# Mutating a minibinder against molybdopterin adenylyltransferase

The target is molybdopterin adenylyltransferase: MIQNDRELPPAADRRTTDADGHDCIDPLGVAIVTVSSSRGDGVEKTPSDPSGDAIASILIEAGHVVTSRRMIPDDYVRIKTTVSDCLDSPDVDLVVTTGGTGVTVDDVTPDAASELFDRELPGFGEAFRWLSWEEVRTRIVSTRATAGIARDVPVFVLPGSENAVGLATAEIIAEEAPHLAGLATSHEVE

Starting binder: MEKLSPKRARLKEFFARYLLRKALAENGVEPEEAERIIEAVHSAARARGYYITGRDMLRILAQ

In silico complex, binder last:
Amino acid sequence: MIQNDRELPPAADRRTTDADGHDCIDPLGVAIVTVSSSRGDGVEKTPSDPSGDAIASILIEAGHVVTSRRMIPDDYVRIKTTVSDCLDSPDVDLVVTTGGTGVTVDDVTPDAASELFDRELPGFGEAFRWLSWEEVRTRIVSTRATAGIARDVPVFVLPGSENAVGLATAEIIAEEAPHLAGLATSHEVE
Amino acid sequence: MEKLSPKRARLKEFFARYLLRKALAENGVEPEEAERIIEAVHSAARARGYYITGRDMLRILAQ
């Protein structure tokens, strides 16, 4: 699984201002959580995570530090506790999950993660489905990708498809996450 | 009317490169030749004044 050894600078050194004068956190400490029933039970000797690898590769290319990667089964309690544990880490400024966003009984990631949201970000889901329309048209109906702010950390909940997570990460998350993280923590600056 | 910065444009091209690399590997192209093909494709686009993004690449590969 792709991750980098780069040290994350102290939090005080990562608050900055973008070209438009907006508070940002850059680089971000990133936690990636992959939700997969076939991968999370440890059956594979060398489990593959191409969707998590795509997210990690793009965010590392953008200059960020992937501090945590986890693969867990499609289990409501496991997802909620894992995301909550990521949020408690001082080196995590962004959480991205992949998998479990479809319409089957096992697709519980949006439900579990959204219980942690203090504030939902419906604009993400709208932008993602608009971005996806050109490629998959009406199949956007079956995706429940979403985002929110939980304990001052942006959390993005993505589908399991490698193409979908790569689009969301390259076109939306990499662009917006530093600013979202800065906004979410702006009350901590005086 | 501001252009996408070169840094942002290269990040979006990065995902395009990632997708093409995967497609070439799935079709049995050796890594060294795959890298030559990837560079040729993206250099041609840049010479025409644009970047191929991951979104563009998904359309190309779907054909």

Every structure here, and every gain, loss or neutral effect, is a computational estimate rather than a measurement.

Step 1. Problem: What happens with histidine in place of the binder's Phe14 and tyrosine in place of Lys22? Solution: Predicted affinity decreases sharply. In the starting design's first helix, Phe14 rests against the target's Ser57, Ile58 and Glu61, while Lys22 forms a salt bridge with Glu162. The mutant cannot be placed reliably on the target, and neither mutation can be singled out. The starting design remains the parent.

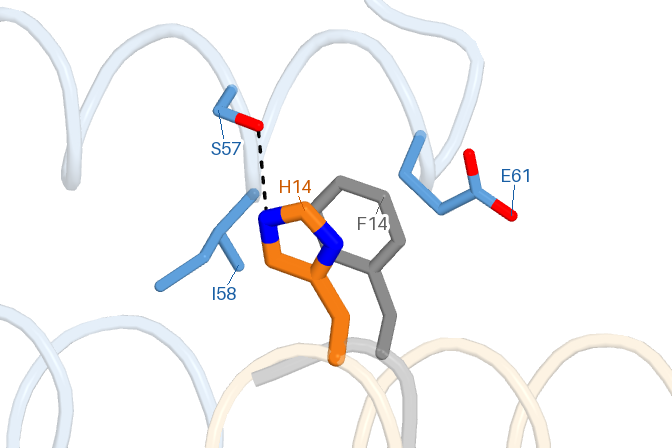
Histidine (orange) in place of Phe14 (gray), with the target's Ser57, Ile58 and Glu61 in blue. Here and below, any dashes link polar atoms that lie close in one sampled model; only those that persist from model to model count as bonds in the text.

Step 2. Problem: What does asparagine in place of Leu11 do? Solution: The binder is predicted to bind more tightly. Leucine lies against the target's Ile58, Glu61 and Ala62, whereas asparagine meets Ala174 and hydrogen-bonds to its backbone. Reaching this second target helix may explain the gain, although neighboring contacts also shift. This design becomes the parent.

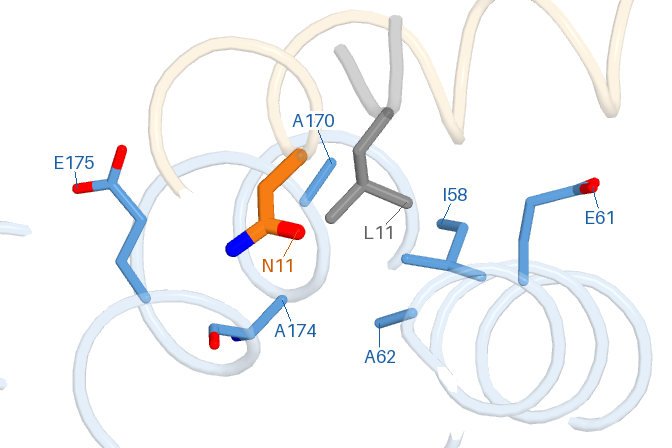
Asparagine in place of Leu11, with the target's Ile58, Glu61, Ala62 and Ala174.

Step 3. Problem: How about arginine in place of Lys7, with tyrosine in place of Lys22? Solution: Predicted binding is much weaker. The lysines form salt bridges with the target's Asp26 and Glu162, respectively. Arg7 only grazes Asp26, Tyr22 finds no lasting partner, and the binder's Tyr18 loses its hydrogen bond to the target's Pro50 backbone. The lost charge pairs plausibly contribute.

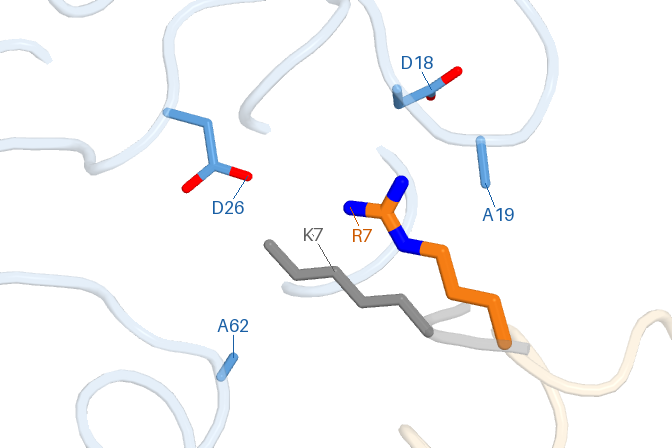
Arginine in place of Lys7, with the target's Asp18, Asp26 and Ala62.

Step 4. Problem: What follows from histidine in place of Phe15? Solution: It is predicted to destabilize the complex greatly. Phenylalanine spans the target's Ile58, Asn163, Gly166 and Leu167, but histidine keeps only Ile58 and Gly166. A smaller, more polar ring probably covers this largely nonpolar patch poorly.

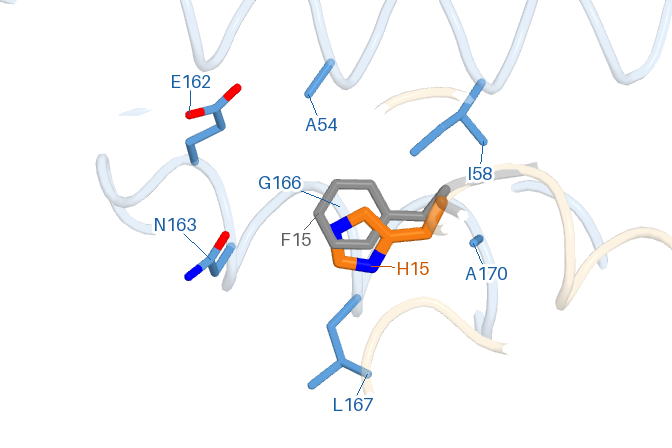
Histidine in place of Phe15, with the target's Ile58, Asn163, Gly166 and Leu167.

Step 5. Problem: What about valine in place of Asn11 and asparagine in place of Phe15? Solution: Predicted affinity decreases. Val11 touches the target's Glu61 and Ala62 instead of Ala174. Asn15 hydrogen-bonds to the backbone of the target's Gly166 but gives up Asn163 and Leu167. Either mutation could be responsible.

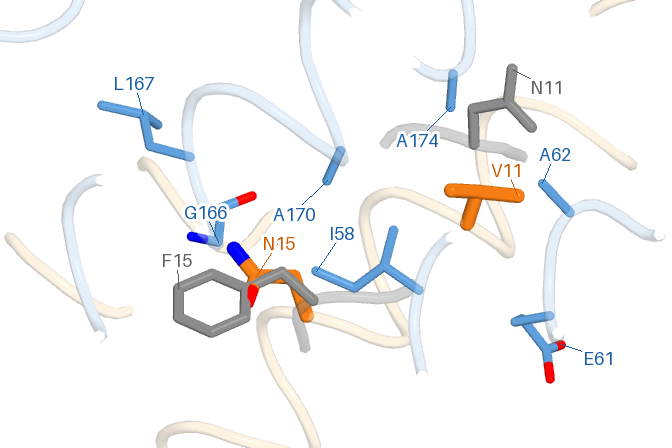
Valine in place of Asn11 and asparagine in place of Phe15, with the target's Ala62, Gly166 and Ala174.

Step 6. Problem: How does isoleucine in place of Phe15 fare? Solution: It is expected to hurt badly. No dependable model of the complex emerges, so the new contacts are unknown. Being hydrophobic is apparently not enough here, and the target's surface around Gly166 may prefer a flat ring to a branched chain.

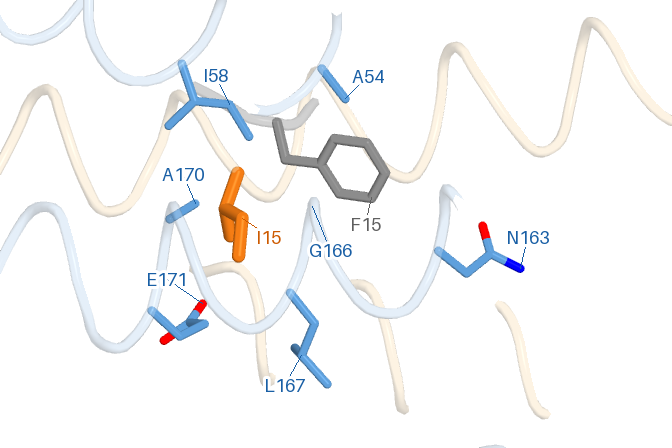
Isoleucine in place of Phe15, with the target's Ile58, Gly166 and Leu167.

Step 7. Problem: What is the effect of isoleucine in place of Arg8? Solution: The mutant is predicted to bind more weakly. In this parent, arginine pairs with the target's Asp18 and Asp20, while isoleucine simply leans on Glu175. A bulky, oily side chain may be a poor match for these acidic surroundings.

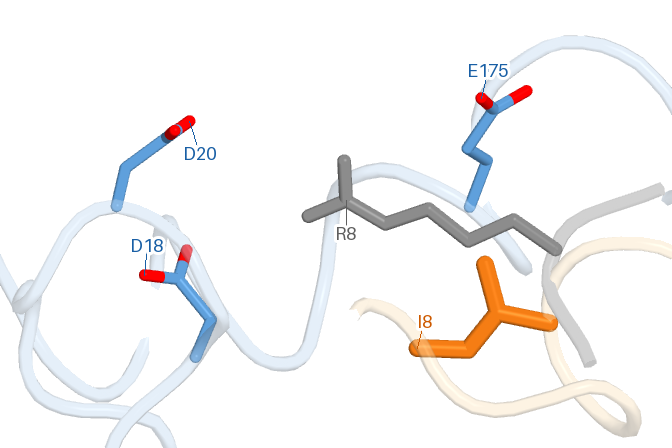
Isoleucine in place of Arg8, with the target's Asp18, Asp20 and Glu175.

Step 8. Problem: What comes of valine in place of Ile38 and methionine in place of Leu58? Solution: Predicted affinity increases. Position 38, in the binder's second helix, has no persistent target contact before or after. In the third helix, Met58 keeps leucine's contact with the target's Asn163 and adds Leu167, while the binder's Arg21 now meets the target's Ile2. Methionine's flexible reach is a plausible cause, but it is not tested alone. Both mutations join Asn11 in the parent.

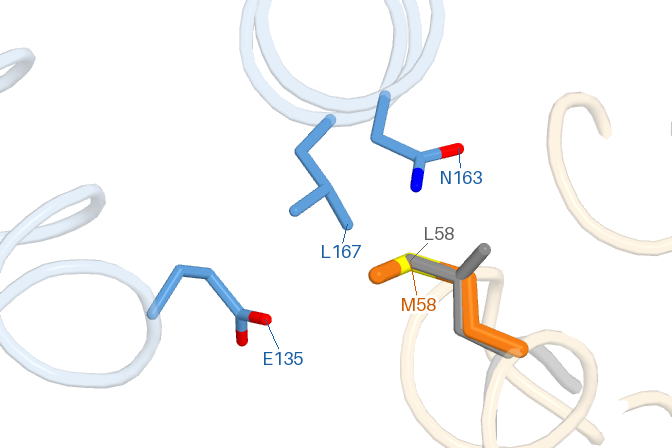
Methionine in place of Leu58, with the target's Glu135, Asn163 and Leu167.

Step 9. Problem: What if isoleucine in place of Phe15 comes with arginine in place of Lys22? Solution: Predicted binding is far weaker. Arginine keeps the positive charge facing the target's Glu162, but the complex is too uncertain to show whether the salt bridge survives. Given step 6, Ile15 could account for the loss by itself.

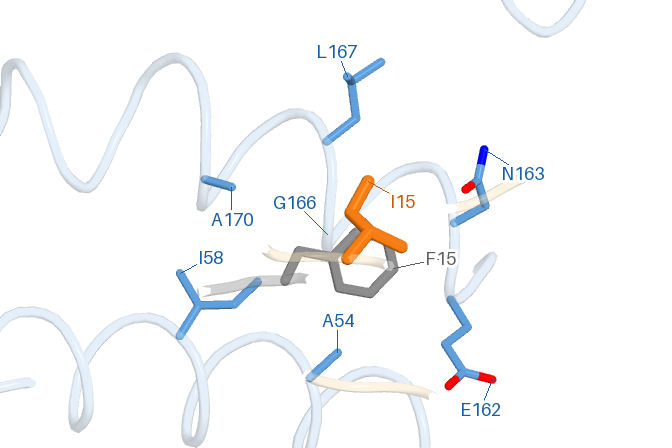
Isoleucine in place of Phe15, with the target's Ile58, Glu162 and Leu167.

Step 10. Problem: How do tyrosine in place of Phe14 and tryptophan in place of Phe15 perform? Solution: Together they are predicted to destabilize the complex severely. Both rings touch the same target residues as before, yet the binder's Tyr18, Arg21 and Met58 lose packing against Glu162, Ile2 and Leu167, respectively. The added bulk may nudge the rest of the interface out of position.

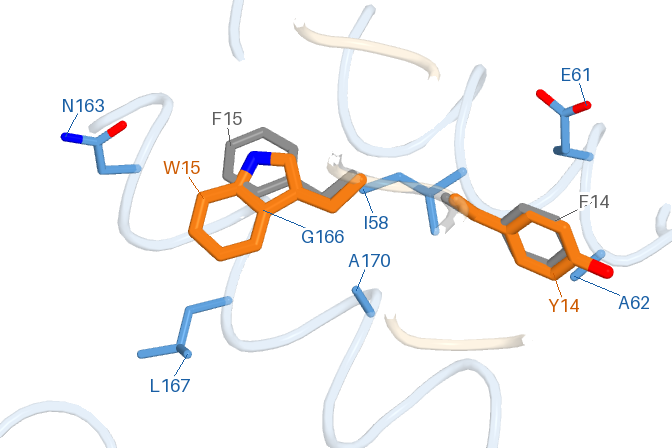
Tyrosine in place of Phe14 and tryptophan in place of Phe15, with the target's Ile58, Glu61 and Leu167.

Step 11. Problem: What does phenylalanine in place of Asn11 do? Solution: Predicted affinity is essentially unchanged. The ring retains the target's Ala174 and adds Ala62 and Glu175, while the binder's Arg21 loses Ile2. Since such different side chains do equally well, reaching Ala174 may matter more than polarity. The parent keeps Asn11.

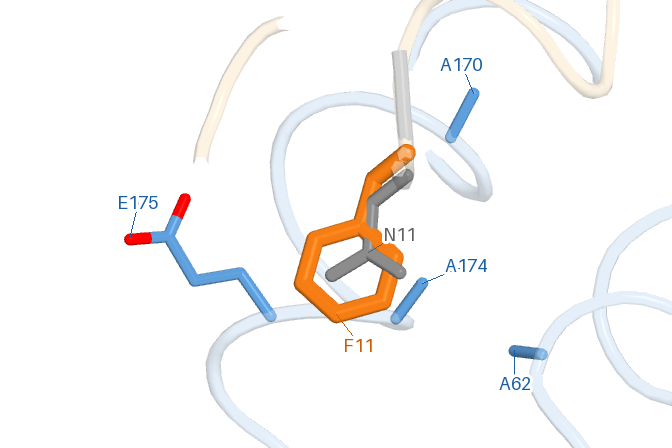
Phenylalanine in place of Asn11, with the target's Ala62, Ala174 and Glu175.

Step 12. Problem: What happens with threonine in place of Leu19 and phenylalanine in place of Glu35? Solution: The pair is expected to hurt greatly, and the mutant has no trustworthy placement. Leu19, in the first helix, only brushes the target's Asn163, and Glu35, in the second, makes no consistent target contact. The contacts do not explain this result, though the binder's own fold may be disturbed.

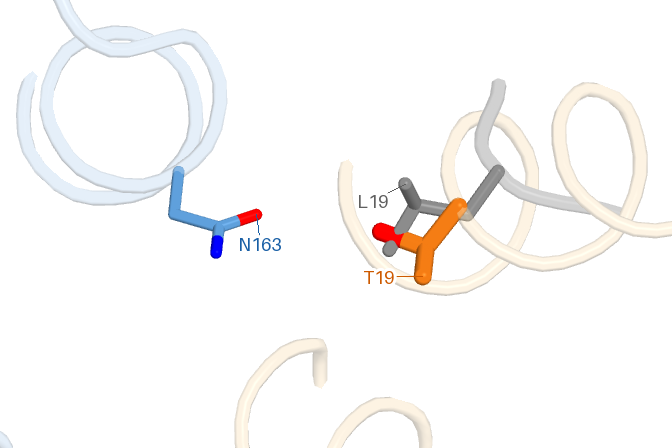
Threonine in place of Leu19, with the target's Asn163.

Step 13. Problem: How about alanine in place of Arg8 and glutamine in place of Arg55? Solution: Predicted binding stays about the same. The arginines' salt bridges, here to the target's Glu175 and Glu135, both disappear. In the third helix, however, Gln55 hydrogen-bonds to Glu135 and touches the target's Leu167, and the binder's Met58 also reaches Glu135. These contacts may compensate, or the charges may be dispensable. The parent retains both arginines.

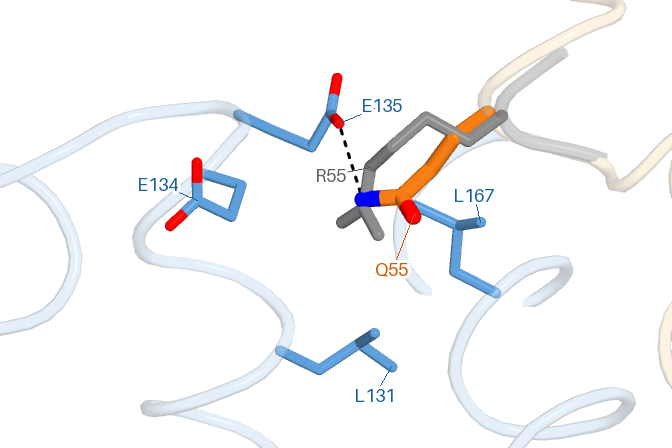
Glutamine in place of Arg55, with the target's Leu131, Glu134, Glu135 and Leu167.

Step 14. Problem: What is the effect of tryptophan in place of Tyr18? Solution: Predicted affinity decreases steeply. This first-helix tyrosine nestles among the target's Asp53, Ala54, Ser57 and Glu162, hydrogen-bonding to Glu162 and the Pro50 backbone. The mutant yields no credible bound structure, perhaps because tryptophan is larger and lacks the hydroxyl.

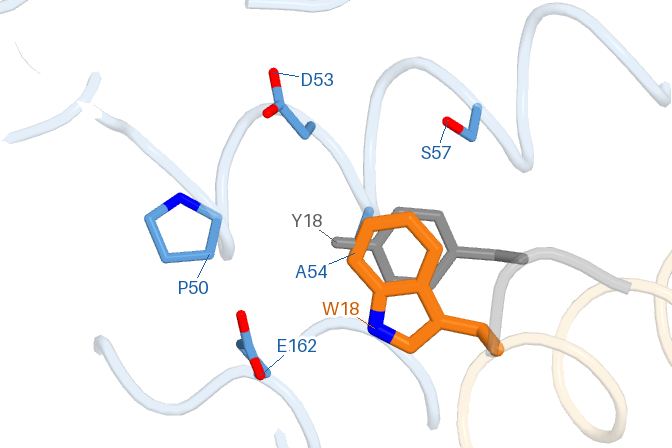
Tryptophan in place of Tyr18, with the target's Pro50, Asp53, Ala54, Ser57 and Glu162.

Step 15. Problem: What about valine in place of Tyr18 and asparagine in place of Thr53? Solution: The design is predicted to bind much more weakly, and its position on the target is unresolved. Thr53, in a binder loop, merely skims the target's Glu171. Losing tyrosine's ring and hydrogen bonds therefore seems the likelier cause, although this step cannot separate the two mutations.

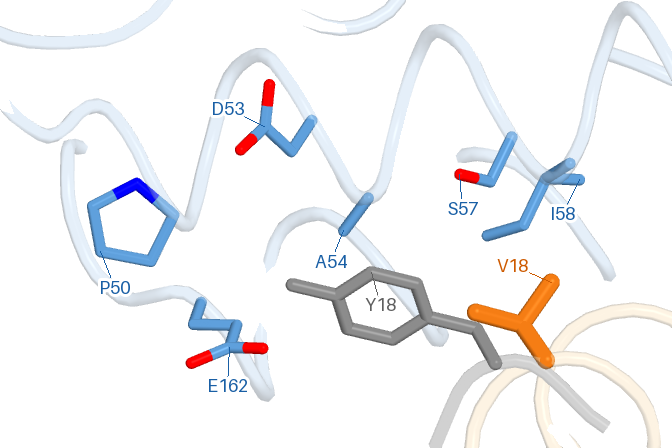
Valine in place of Tyr18, with the target's Pro50, Ala54, Ser57 and Glu162.

Step 16. Problem: How does alanine in place of Phe14 fare? Solution: It is predicted to stabilize the complex. Alanine gives up the target's Ala62 but still touches Ile58 and Glu61. The binder's Lys7 gains a hydrogen bond to the Ala62 backbone and its Arg10 a salt bridge with Glu61, though its Lys12 stops packing against the target's Glu171. Removing the ring may let the helix settle more favorably. Ala14 is carried forward.

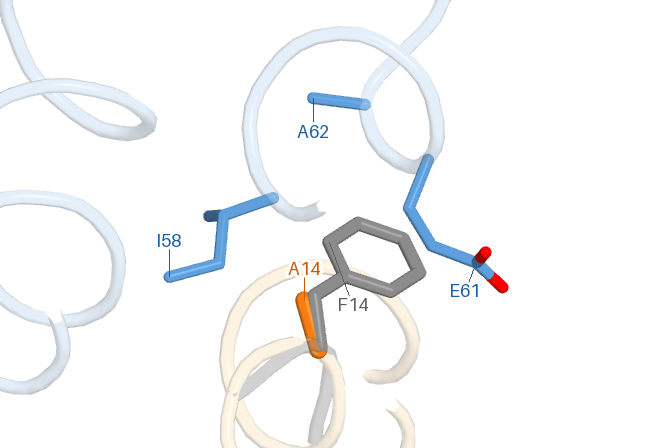
Alanine in place of Phe14, with the target's Ile58, Glu61 and Ala62.

The best design combines Asn11, Ala14, Val38 and Met58, and its predicted binding is far stronger than the starting binder's.

Final sequence: MEKLSPKRARNKEAFARYLLRKALAENGVEPEEAERIVEAVHSAARARGYYITGRDMMRILAQ

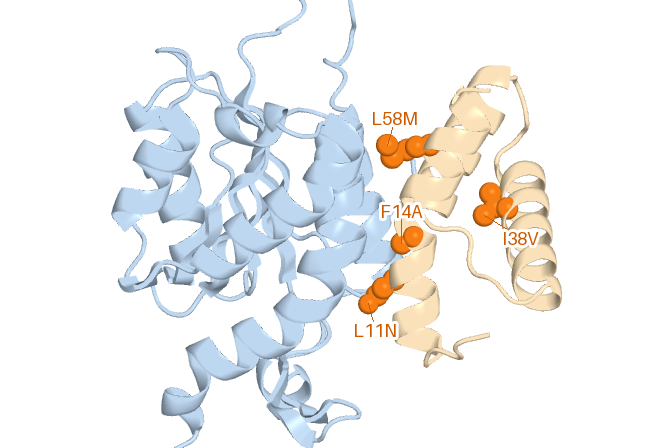
The final complex, with the target pale blue, the binder pale orange and the mutated side chains as orange spheres.

What does this target want from a binder? The predictions favor two aromatic anchors on the binder's first helix: phenylalanine at 15, against the target's Ile58, Gly166 and Leu167, and tyrosine at 18, linking the target's Pro50 and Glu162. Nearby, they favor a small side chain at 14 and one at 11 that reaches the target's Ala174. Methionine at 58, tested only alongside Val38, extends the third helix's packing.

Around this core, the binder's Lys7, Arg10, Arg21, Lys22 and Arg59 pair with acidic target residues, although not every salt bridge appears essential. The predictions argue against replacing either anchor, even with another aromatic residue, and against isoleucine at 8. Tyrosine at 22 and mutations at 19 and 35 also call for caution, though that evidence comes only from paired changes.